# Designing a minibinder for an RNase H type-1 domain-containing protein

The target is an RNase H type-1 domain-containing protein from Eubacteriales.

Target sequence: MRVDIYITSQFTGRVTRGHGVYGIVLVTEINGKKYAKAHMAGWNDISYQKLSARAVVDAIQCMNTSAQVVIHLDNAYAEHMAKKGSADGNAYSELWSTFYKKSKEMEQVKVERCSKHEYTEYLHQRMRERQYTVTCVPIHLHN

Starting binder: MKRLIEGDYRIEYDTRGLNEEEKEFLKEMLDDLKELIRKGASRAIVRLFFLTIFFFLGDVSFSEI

The two are predicted to dock like this:
Amino acid sequence: MRVDIYITSQFTGRVTRGHGVYGIVLVTEINGKKYAKAHMAGWNDISYQKLSARAVVDAIQCMNTSAQVVIHLDNAYAEHMAKKGSADGNAYSELWSTFYKKSKEMEQVKVERCSKHEYTEYLHQRMRERQYTVTCVPIHLHN
Amino acid sequence: MKRLIEGDYRIEYDTRGLNEEEKEFLKEMLDDLKELIRKGASRAIVRLFFLTIFFFLGDVSFSEI
Repeated sequence: MRVDIYITSQFTGRVTRGHGVYGIVLVTEINGKKYAKAHMAGWNDISYQKLSARAVVDAIQCMNTSAQVVIHLDNAYAEHMAKKGSADGNAYSELWSTFYKKSKEMEQVKVERCSKHEYTEYLHQRMRERQYTVTCVPIHLHN
Repeated sequence: MKRLIEGDYRIEYDTRGLNEEEKEFLKEMLDDLKELIRKGASRAIVRLFFLTIFFFLGDVSFSEI
């Protein structure tokens, strides 16, 4: 099974202390048809780096089975840390270690940079509606 | 209890515990699965479909009749 995970985030305030939200869409495809689920969360009093780490951890934690995973990240910090494979000497080491541990349970994890994707507008609309429910519920995307 | 009967497949499943969106999503997936079985899909593709249902909906219980 292959799962593509798309992350979109919005952050306001100071880089070291602000408010953020991220949206995550997990997609698989069978015989040319796509099936997806979404996960969203909002955080207050959080650094941009910590929000980014939280988004990646939440994304991989949505996996309940081993799979080939491709994560499409929306920022360079998260891309670097996710590819690094070790959090030694870095901020938020507990979060990144959680990500590495879960990633080892997968058949494969690849990380790619993607600032805009076909799910970006769906996630932005959910953010505008302030539906920050922390649930992985199936969705039907019309794109 | 509900049933999926298509080709050589005879499967019972239970939708209690699913909300209305999850039930609708499951119905769509099972309708797609029926079409694939009717077209002669391999057992590997059918198995992948059940794994995918588990990924999206979690503990939907399926059992052969």

Every structure and binding outcome here is computed, with no measurement behind it.

## 1. Positions 25, 49 and 54

Is predicted binding preserved when the binder takes Phe25 to Tyr, Phe49 to Ile and Phe54 to His? No, it is reduced.

In the binder's first helix, Tyr25 adds hydrogen bonds to the backbone of target Ala36 and Ile139. In its second helix, Ile49 keeps target Ile30 but loses Tyr35, while His54 keeps a backbone hydrogen bond to target Asn64 but stops packing there. The lost packing may outweigh the new bonds.

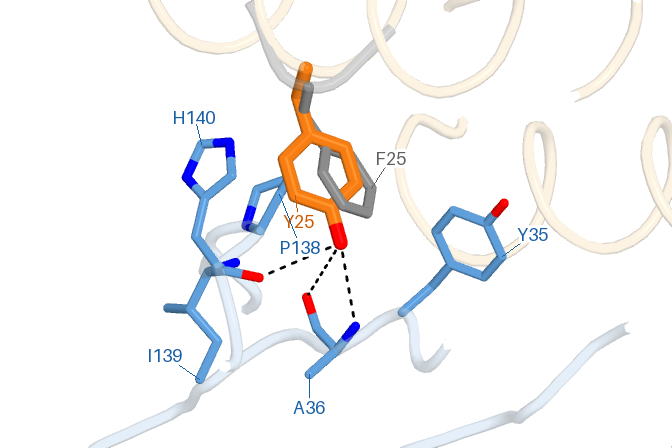
Binder Phe25 to Tyr near target Tyr35, Ala36 and Ile139, with the old side chain gray, the new one orange and target residues blue. Throughout, dashed lines are the polar contacts of just the one model drawn; some don't hold up in repeat predictions, and the text doesn't count them.

## 2. Positions 32 and 55

Might a candidate with Asp32 to Ile and Phe55 to Met be expected to bind more poorly? Yes, much more poorly.

In the parent sequence, Asp32 forms a salt bridge with target Lys33 and a hydrogen bond with Tyr35, neither possible for isoleucine's side chain. Binder Phe55 lies against target Met1, Val3, Leu26, Lys37 and Met63, a largely greasy patch suited to a broad ring. The candidate has no reliable docked structure, and either mutation could be responsible.

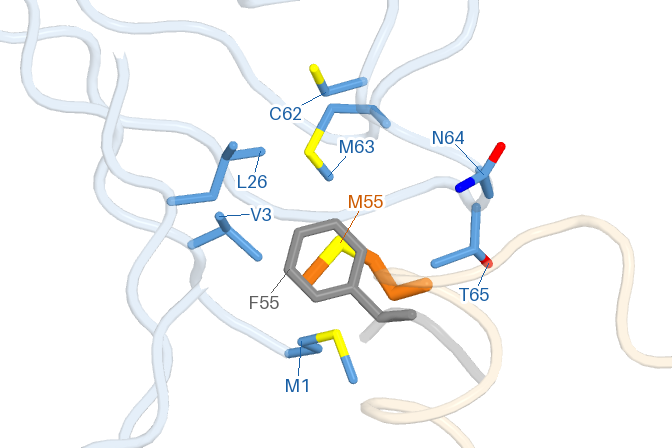
Binder Phe55 to Met among target Met1, Val3, Leu26 and Met63.

## 3. Position 58

Would Gly58 to Pro be expected to raise or lower binding? Raise it, most likely.

Both residues only graze target Asn64, so contacts do not explain the gain. Proline restricts the backbone and may steady this binder loop just beyond the second helix. Pro58 is carried forward.

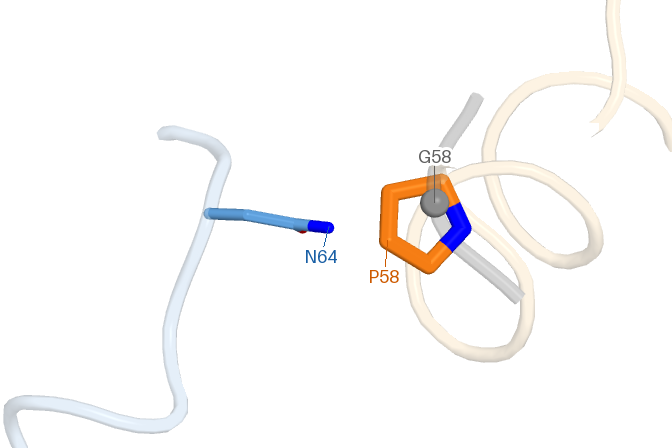
Binder Gly58 to Pro beside target Asn64.

## 4. Positions 25, 36 and 56

Up, down or flat: where does predicted binding go with Phe25 to Trp, Leu36 to Phe and Phe56 to Trp? Down, sharply.

Binder Trp25 keeps target Pro138 but loses Tyr35 and Ile139, and Phe36 meets target Asn31 just as leucine did. Binder Trp56 trades target Thr28 for Leu26. The salt bridge from binder Glu28 to target Lys33 also goes, suggesting that the added bulk unsettles the fit.

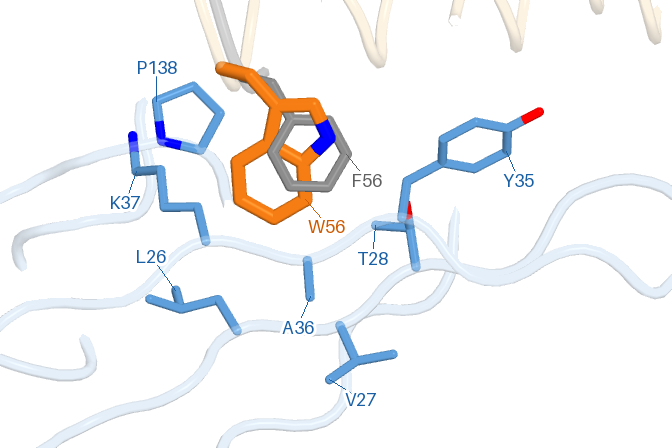
Binder Phe56 to Trp near target Leu26, Thr28, Tyr35 and Lys37.

## 5. Positions 25, 32 and 56

Is a candidate with Phe25 to Met, Asp32 to Val and Phe56 to Gln modelled as a tighter or a looser binder? Far looser.

No dependable placement emerges. The mutations remove the charge facing target Lys33 and two rings flanking target Tyr35, including binder Phe56, which also covers the strand residues Thr28, Ala36 and Lys37. Any of these losses could matter.

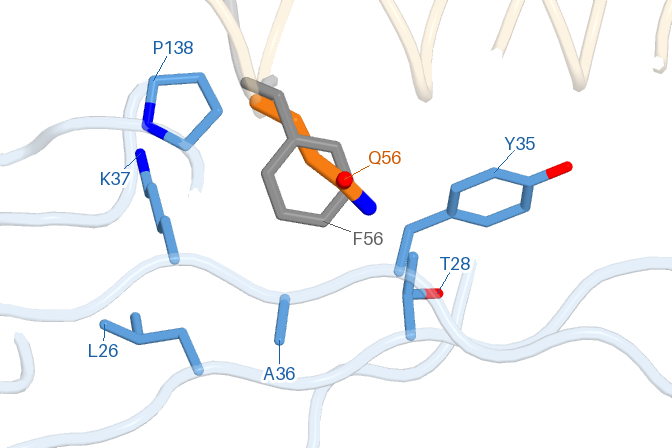
Binder Phe56 to Gln, overlaid on the parent sequence's pose, near target Thr28, Tyr35, Ala36 and Lys37.

## 6. Position 49

If Phe49 to Ala went into the binder, would the predicted complex be more or less stable? Less stable.

Phenylalanine rests on target Ile30 and Tyr35, whereas alanine hardly reaches the first and misses the second. Binder Phe25 also loses target Ile139. This lone mutation suggests that position 49 needs enough nonpolar length to span Ile30 and Tyr35.

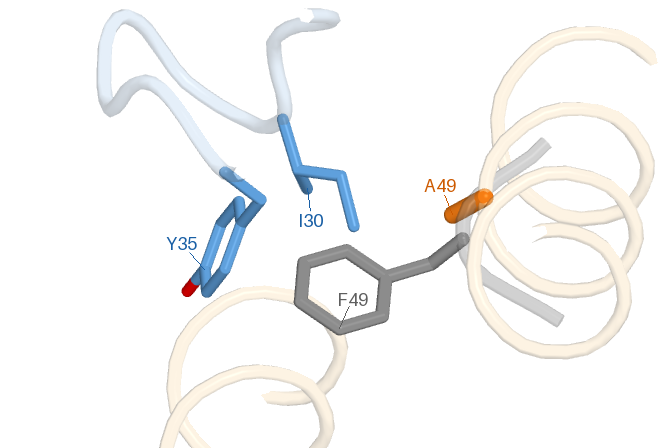
Binder Phe49 to Ala opposite target Ile30 and Tyr35.

## 7. Positions 49 and 52

Is predicted binding preserved with Phe49 to Met and Thr52 to Ala? Preserved and improved.

Long, flexible Met49 retains both target Ile30 and Tyr35, so a ring appears unnecessary. One turn along the helix, Ala52 gives up threonine's packing on target Ile30 and only brushes that residue, Met1 and Thr28. Alanine favors helices and may ease crowding, but the credit belongs to the pair. Both mutations enter the parent sequence.

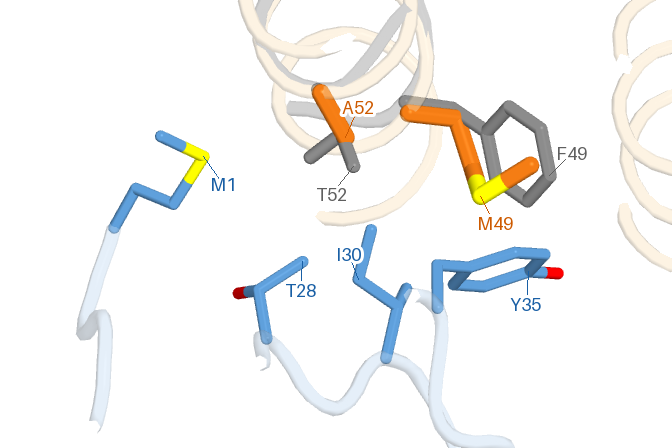
Binder Phe49 to Met and Thr52 to Ala near target Met1, Thr28, Ile30 and Tyr35.

## 8. Positions 45 and 51

Might Ile45 to Arg with Leu51 to Lys be expected to weaken binding? No, binding should be similar.

Binder Ile45 only skims target Ile30, and arginine finds no lasting partner. Binder Lys51 retains leucine's packing on target Met1 and Thr65 and adds a hydrogen bond to the Ser66 backbone. This target loop seems to tolerate a polar tip on a long side chain, but the parent sequence stays.

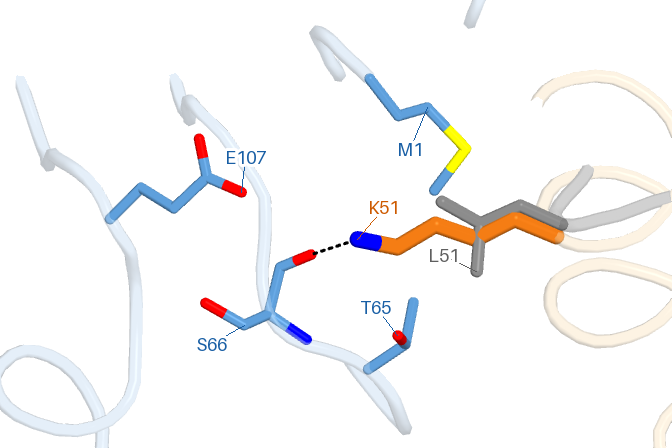
Binder Leu51 to Lys near target Met1, Thr65 and Ser66.

## 9. Positions 25 and 48

Would Phe25 to Leu with Leu48 to Phe be expected to raise or lower binding? Lower it, and by a lot.

Binder Leu25 holds target Pro138 but loses Tyr35 and Ile139. Binder Phe48 keeps target Met1 but loses leucine's contact with Ile30. Both positions remain hydrophobic, so shape seems to matter as well as greasiness.

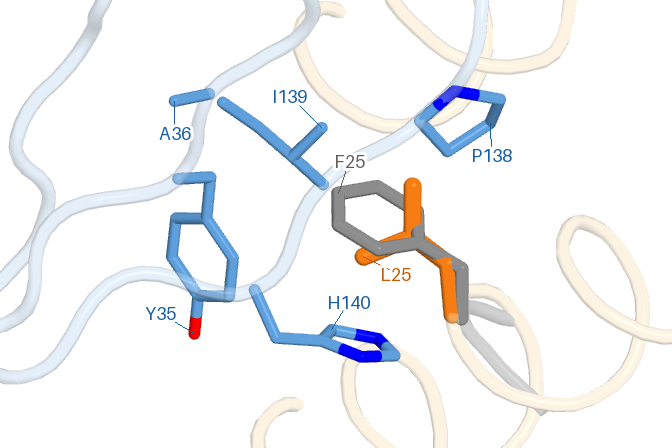
Binder Phe25 to Leu near target Tyr35, Pro138 and Ile139.

## 10. Positions 32 and 56

Up, down or flat: what is predicted for Asp32 to Leu with Phe56 to Tyr? Steeply down.

Leucine cannot reproduce aspartate's bonds to target Lys33 and Tyr35, and tyrosine brings a hydroxyl to a ring already set against the target's strands. As with the other nonpolar replacements of binder Asp32, no trustworthy complex emerges. That points toward the aspartate, though it never changes alone.

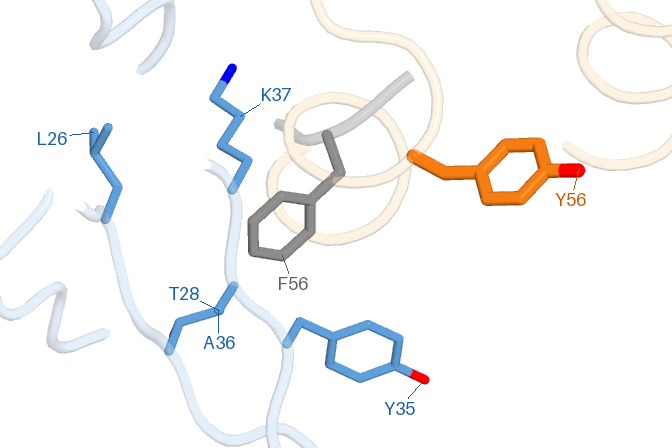
Binder Phe56 to Tyr near target Thr28, Tyr35, Ala36 and Lys37.

## 11. Positions 48 and 54

Does Leu48 to Glu with Phe54 to Val make a tighter or a looser predicted binder? A much looser one.

Binder Leu48 nestles against target Met1 and Ile30, which glutamate scarcely touches; a charge is a poor match for these nonpolar side chains. Binder Val54 loses both the packing and the backbone hydrogen bond at target Asn64. This candidate alone cannot separate the two costs.

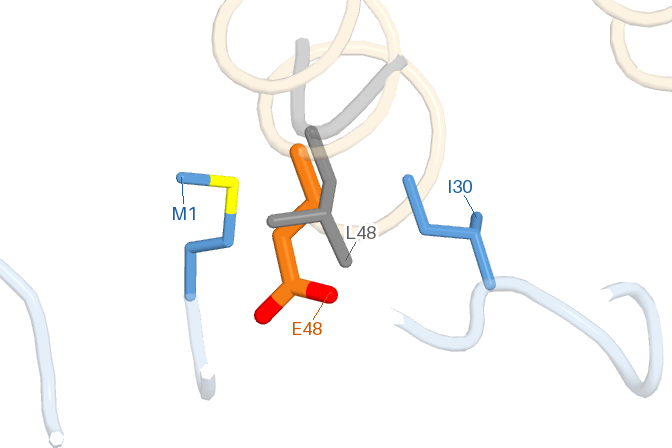
Binder Leu48 to Glu beside target Met1 and Ile30.

## 12. Positions 8 and 25

With Asp8 to Asn and Phe25 to Tyr, would the modelled complex be more or less stable? About equally stable.

Binder position 8, in a loop, has no persistent target contact either way. Tyr25 keeps target Tyr35, Pro138 and Ile139, adds His140, and hydrogen-bonds to the Ala36 and Ile139 backbone. Binder Glu28 gains packing on target His140 but loses its salt bridge to Lys33, perhaps offsetting the gains. Neither mutation is kept.

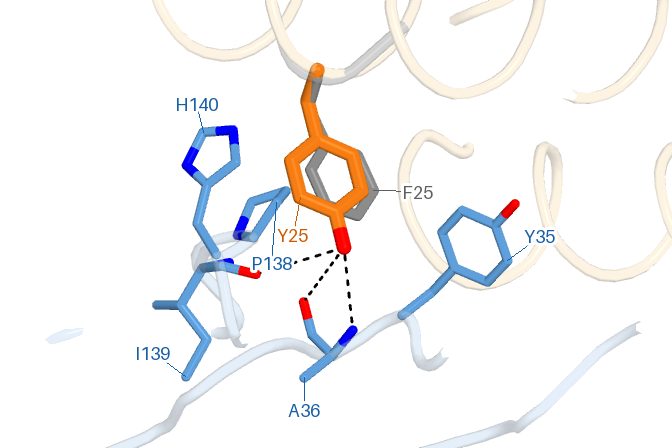
Binder Phe25 to Tyr near target Tyr35, Ala36, Ile139 and His140.

## 13. Positions 48 and 56

Does predicted binding survive Leu48 to Glu with Phe56 to Tyr? No, it is greatly reduced.

Binder Tyr56 keeps phenylalanine's packing and adds hydrogen bonds to target Thr28 and the backbone of Leu26, Thr28 and Tyr35. Binder Glu48 again makes only glancing contact with target Met1 and Ile30. Glutamate is a recurring suspect, though burying a hydroxyl could also cost more than its bonds return.

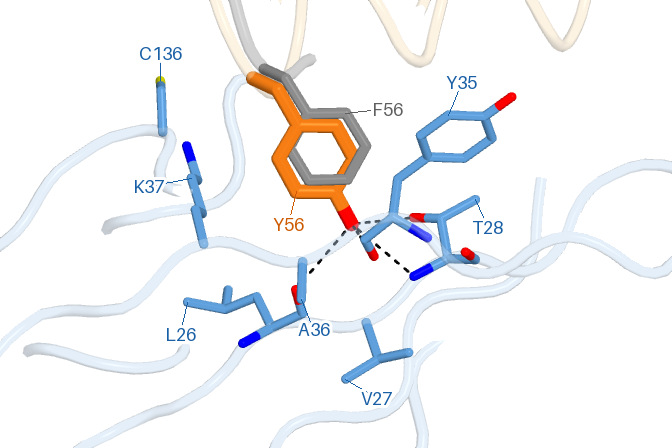
Binder Phe56 to Tyr near target Leu26, Thr28 and Tyr35.

## 14. Positions 52 and 56

Might Ala52 to Trp with Phe56 to Ile be expected to bind more poorly? Yes, far poorer binding is expected.

Where alanine made light contact, binder Trp52 spreads over target Val27, Thr28, Ile30, Tyr35 and Ala36. Binder Ile56 retains only target Lys37. Binder Glu28 loses its salt bridge to target Lys33, and binder Phe55 leaves target Val3. The large ring may be wedging the surfaces apart, or the loss of Phe56 may dominate.

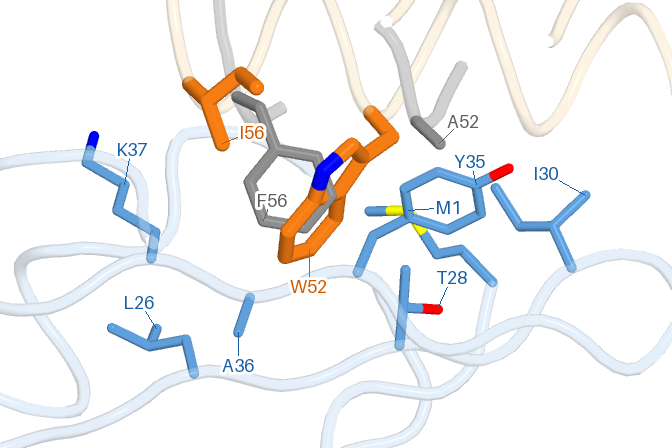
Binder Ala52 to Trp and Phe56 to Ile near target Thr28, Ile30, Tyr35 and Lys37.

## 15. Position 29

Would Met29 to Phe be expected to raise or lower binding? Lower it, considerably.

Both side chains lean on target Tyr35 from the binder's first helix, so the contacts leave this large drop unexplained. Possibly a rigid ring cannot settle into a space that flexible methionine fills comfortably.

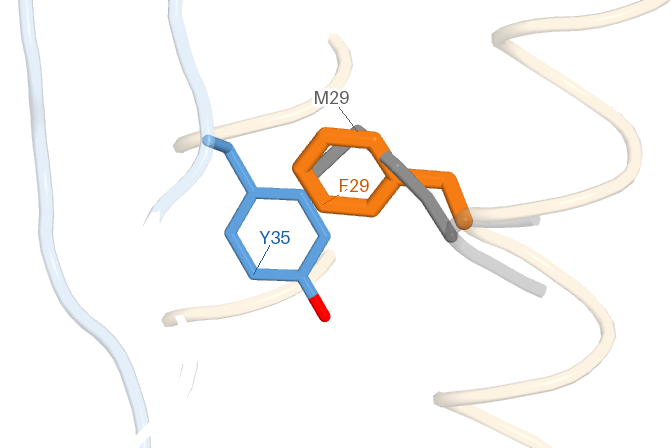
Binder Met29 to Phe against target Tyr35.

## 16. Positions 25, 45 and 54

Up, down or flat: how does predicted binding respond to Phe25 to Tyr, Ile45 to Leu and Phe54 to Val? Flat.

Binder Tyr25 again bonds to the target backbone, Leu45 skims target Ile30 as isoleucine did, and Val54 loses its hold on target Asn64. Since valine is tolerated here, Glu48 looks the likelier cause of the drop in candidate 11, although Tyr25 or Leu45 could be compensating. The parent sequence is unchanged.

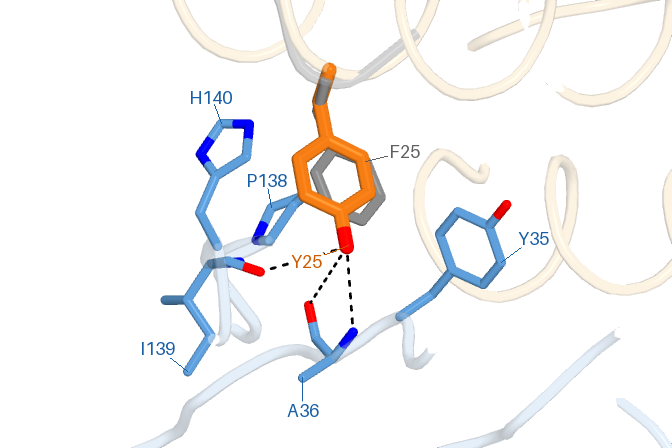
Binder Phe25 to Tyr beside target Ala36, Pro138 and Ile139.

## 17. Position 25

Is Phe25 to Tyr alone predicted to make the binder tighter or looser? Neither; expected affinity roughly matches the parent sequence.

Tyrosine adds its hydrogen bonds to the target Ala36 and Ile139 backbone and its packing on His140, while binder Glu28 loses the salt bridge to target Lys33. Extra hydrogen bonds evidently need not bring a net gain, and Phe25 stays for now.

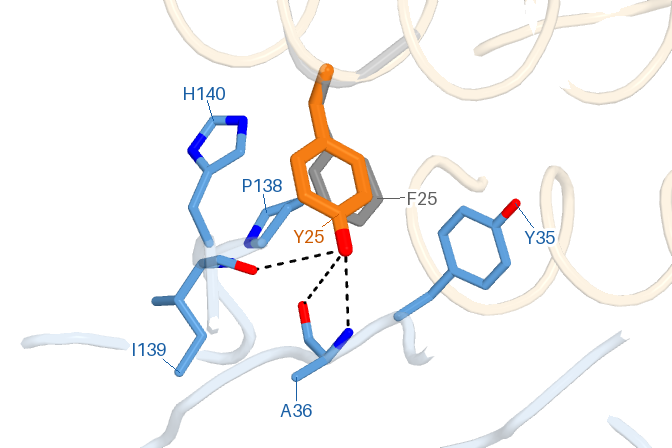
Binder Phe25 to Tyr among target Tyr35, Ala36, Pro138, Ile139 and His140.

## 18. Positions 25, 45 and 51

If Phe25 to Tyr, Ile45 to Leu and Leu51 to Gln went in together, would the predicted complex be more or less stable? More stable.

Binder Gln51 preserves the packing on target Met1 and Thr65 and hydrogen-bonds to both Thr65 and the Ser66 backbone, an amide suiting this polar loop. Binder Phe55 gains target Thr65, and Tyr25 makes its usual bonds with the Glu28 salt bridge intact. Tyr25 alone was neutral and Leu45 still only skims target Ile30, so Gln51 is a plausible contributor, though it is not tested separately. All three are carried forward.

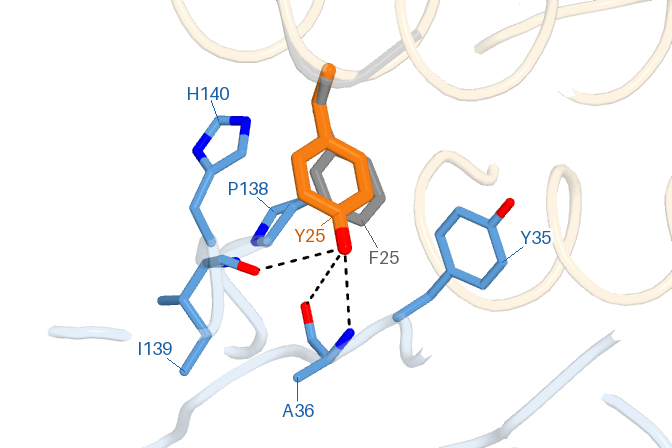
Binder Phe25 to Tyr near target Ala36, Ile139 and His140.

## 19. Positions 28, 54 and 56

Is predicted binding preserved with Glu28 to Phe, Phe54 to Trp and Phe56 to Lys? No, it falls a long way.

The candidate cannot be placed with confidence. Binder Phe28 cannot supply glutamate's salt bridge to target Lys33 or its hydrogen bond to His140, and Trp54 adds bulk by target Asn64. Binder Lys56 replaces a well-packed ring with a positive charge that could repel target Lys37. Their separate effects are unknown.

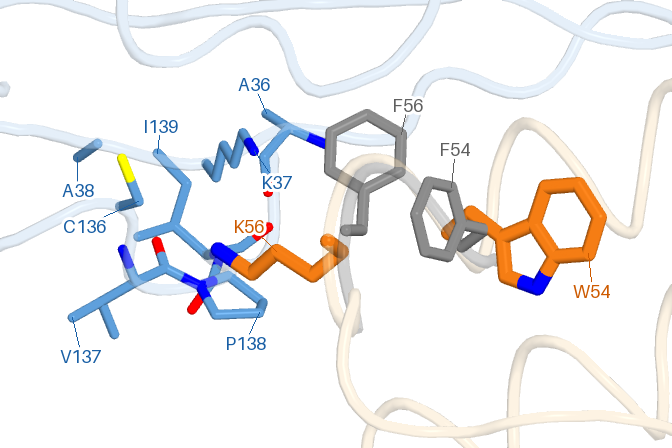
Binder Phe56 to Lys and Phe54 to Trp, overlaid on the parent sequence's pose, near target Ala36, Lys37 and Pro138.

## What does this target want from a binder?

Candidate 18 is the best overall, with a confidently modelled interface and far better predicted binding than the start. It carries Tyr25, Leu45, Met49, Gln51, Ala52 and Pro58.

Final binder: MKRLIEGDYRIEYDTRGLNEEEKEYLKEMLDDLKELIRKGASRALVRLMFQAIFFFLPDVSFSEI

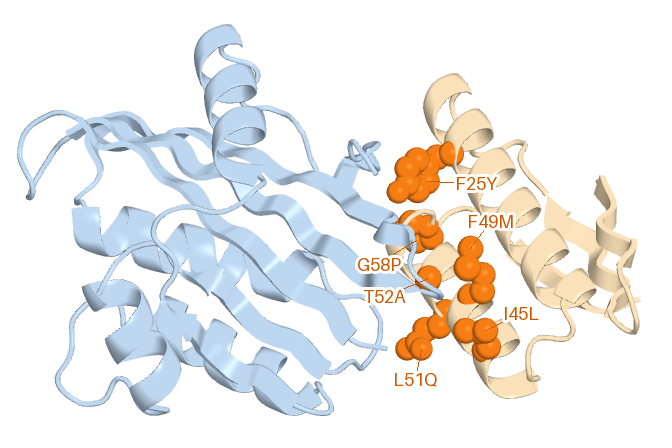
The final complex, with the target pale blue, the binder pale orange and side chains that differ from the start as orange spheres.

The predictions favor well-fitted nonpolar side chains over the target's strands. Binder Phe55 covers the patch around target Val3, Leu26 and Met63, and binder Phe56 spans target Thr28 and Tyr35 through Lys37. Binder Leu48 bridges target Met1 and Ile30, while binder Met29 and Met49, the latter paired with a small Ala52, meet target Tyr35. Position 25 does best with Phe or Tyr against target Tyr35, Pro138 and Ile139.

Around this core, they favor acidic binder Glu28 and Asp32 facing target Lys33, Gln51 beside target Thr65 and Ser66, and proline at binder position 58. Binder positions 8, 45 and 54 appear more forgiving.

The clearest things to avoid are Phe at binder position 29 and Ala at 49, each of which lowers predicted binding alone. Evidence from combined mutations also argues against a nonpolar residue at 32, Glu or Phe at 48, Trp at 52, and replacing Phe55 or Phe56.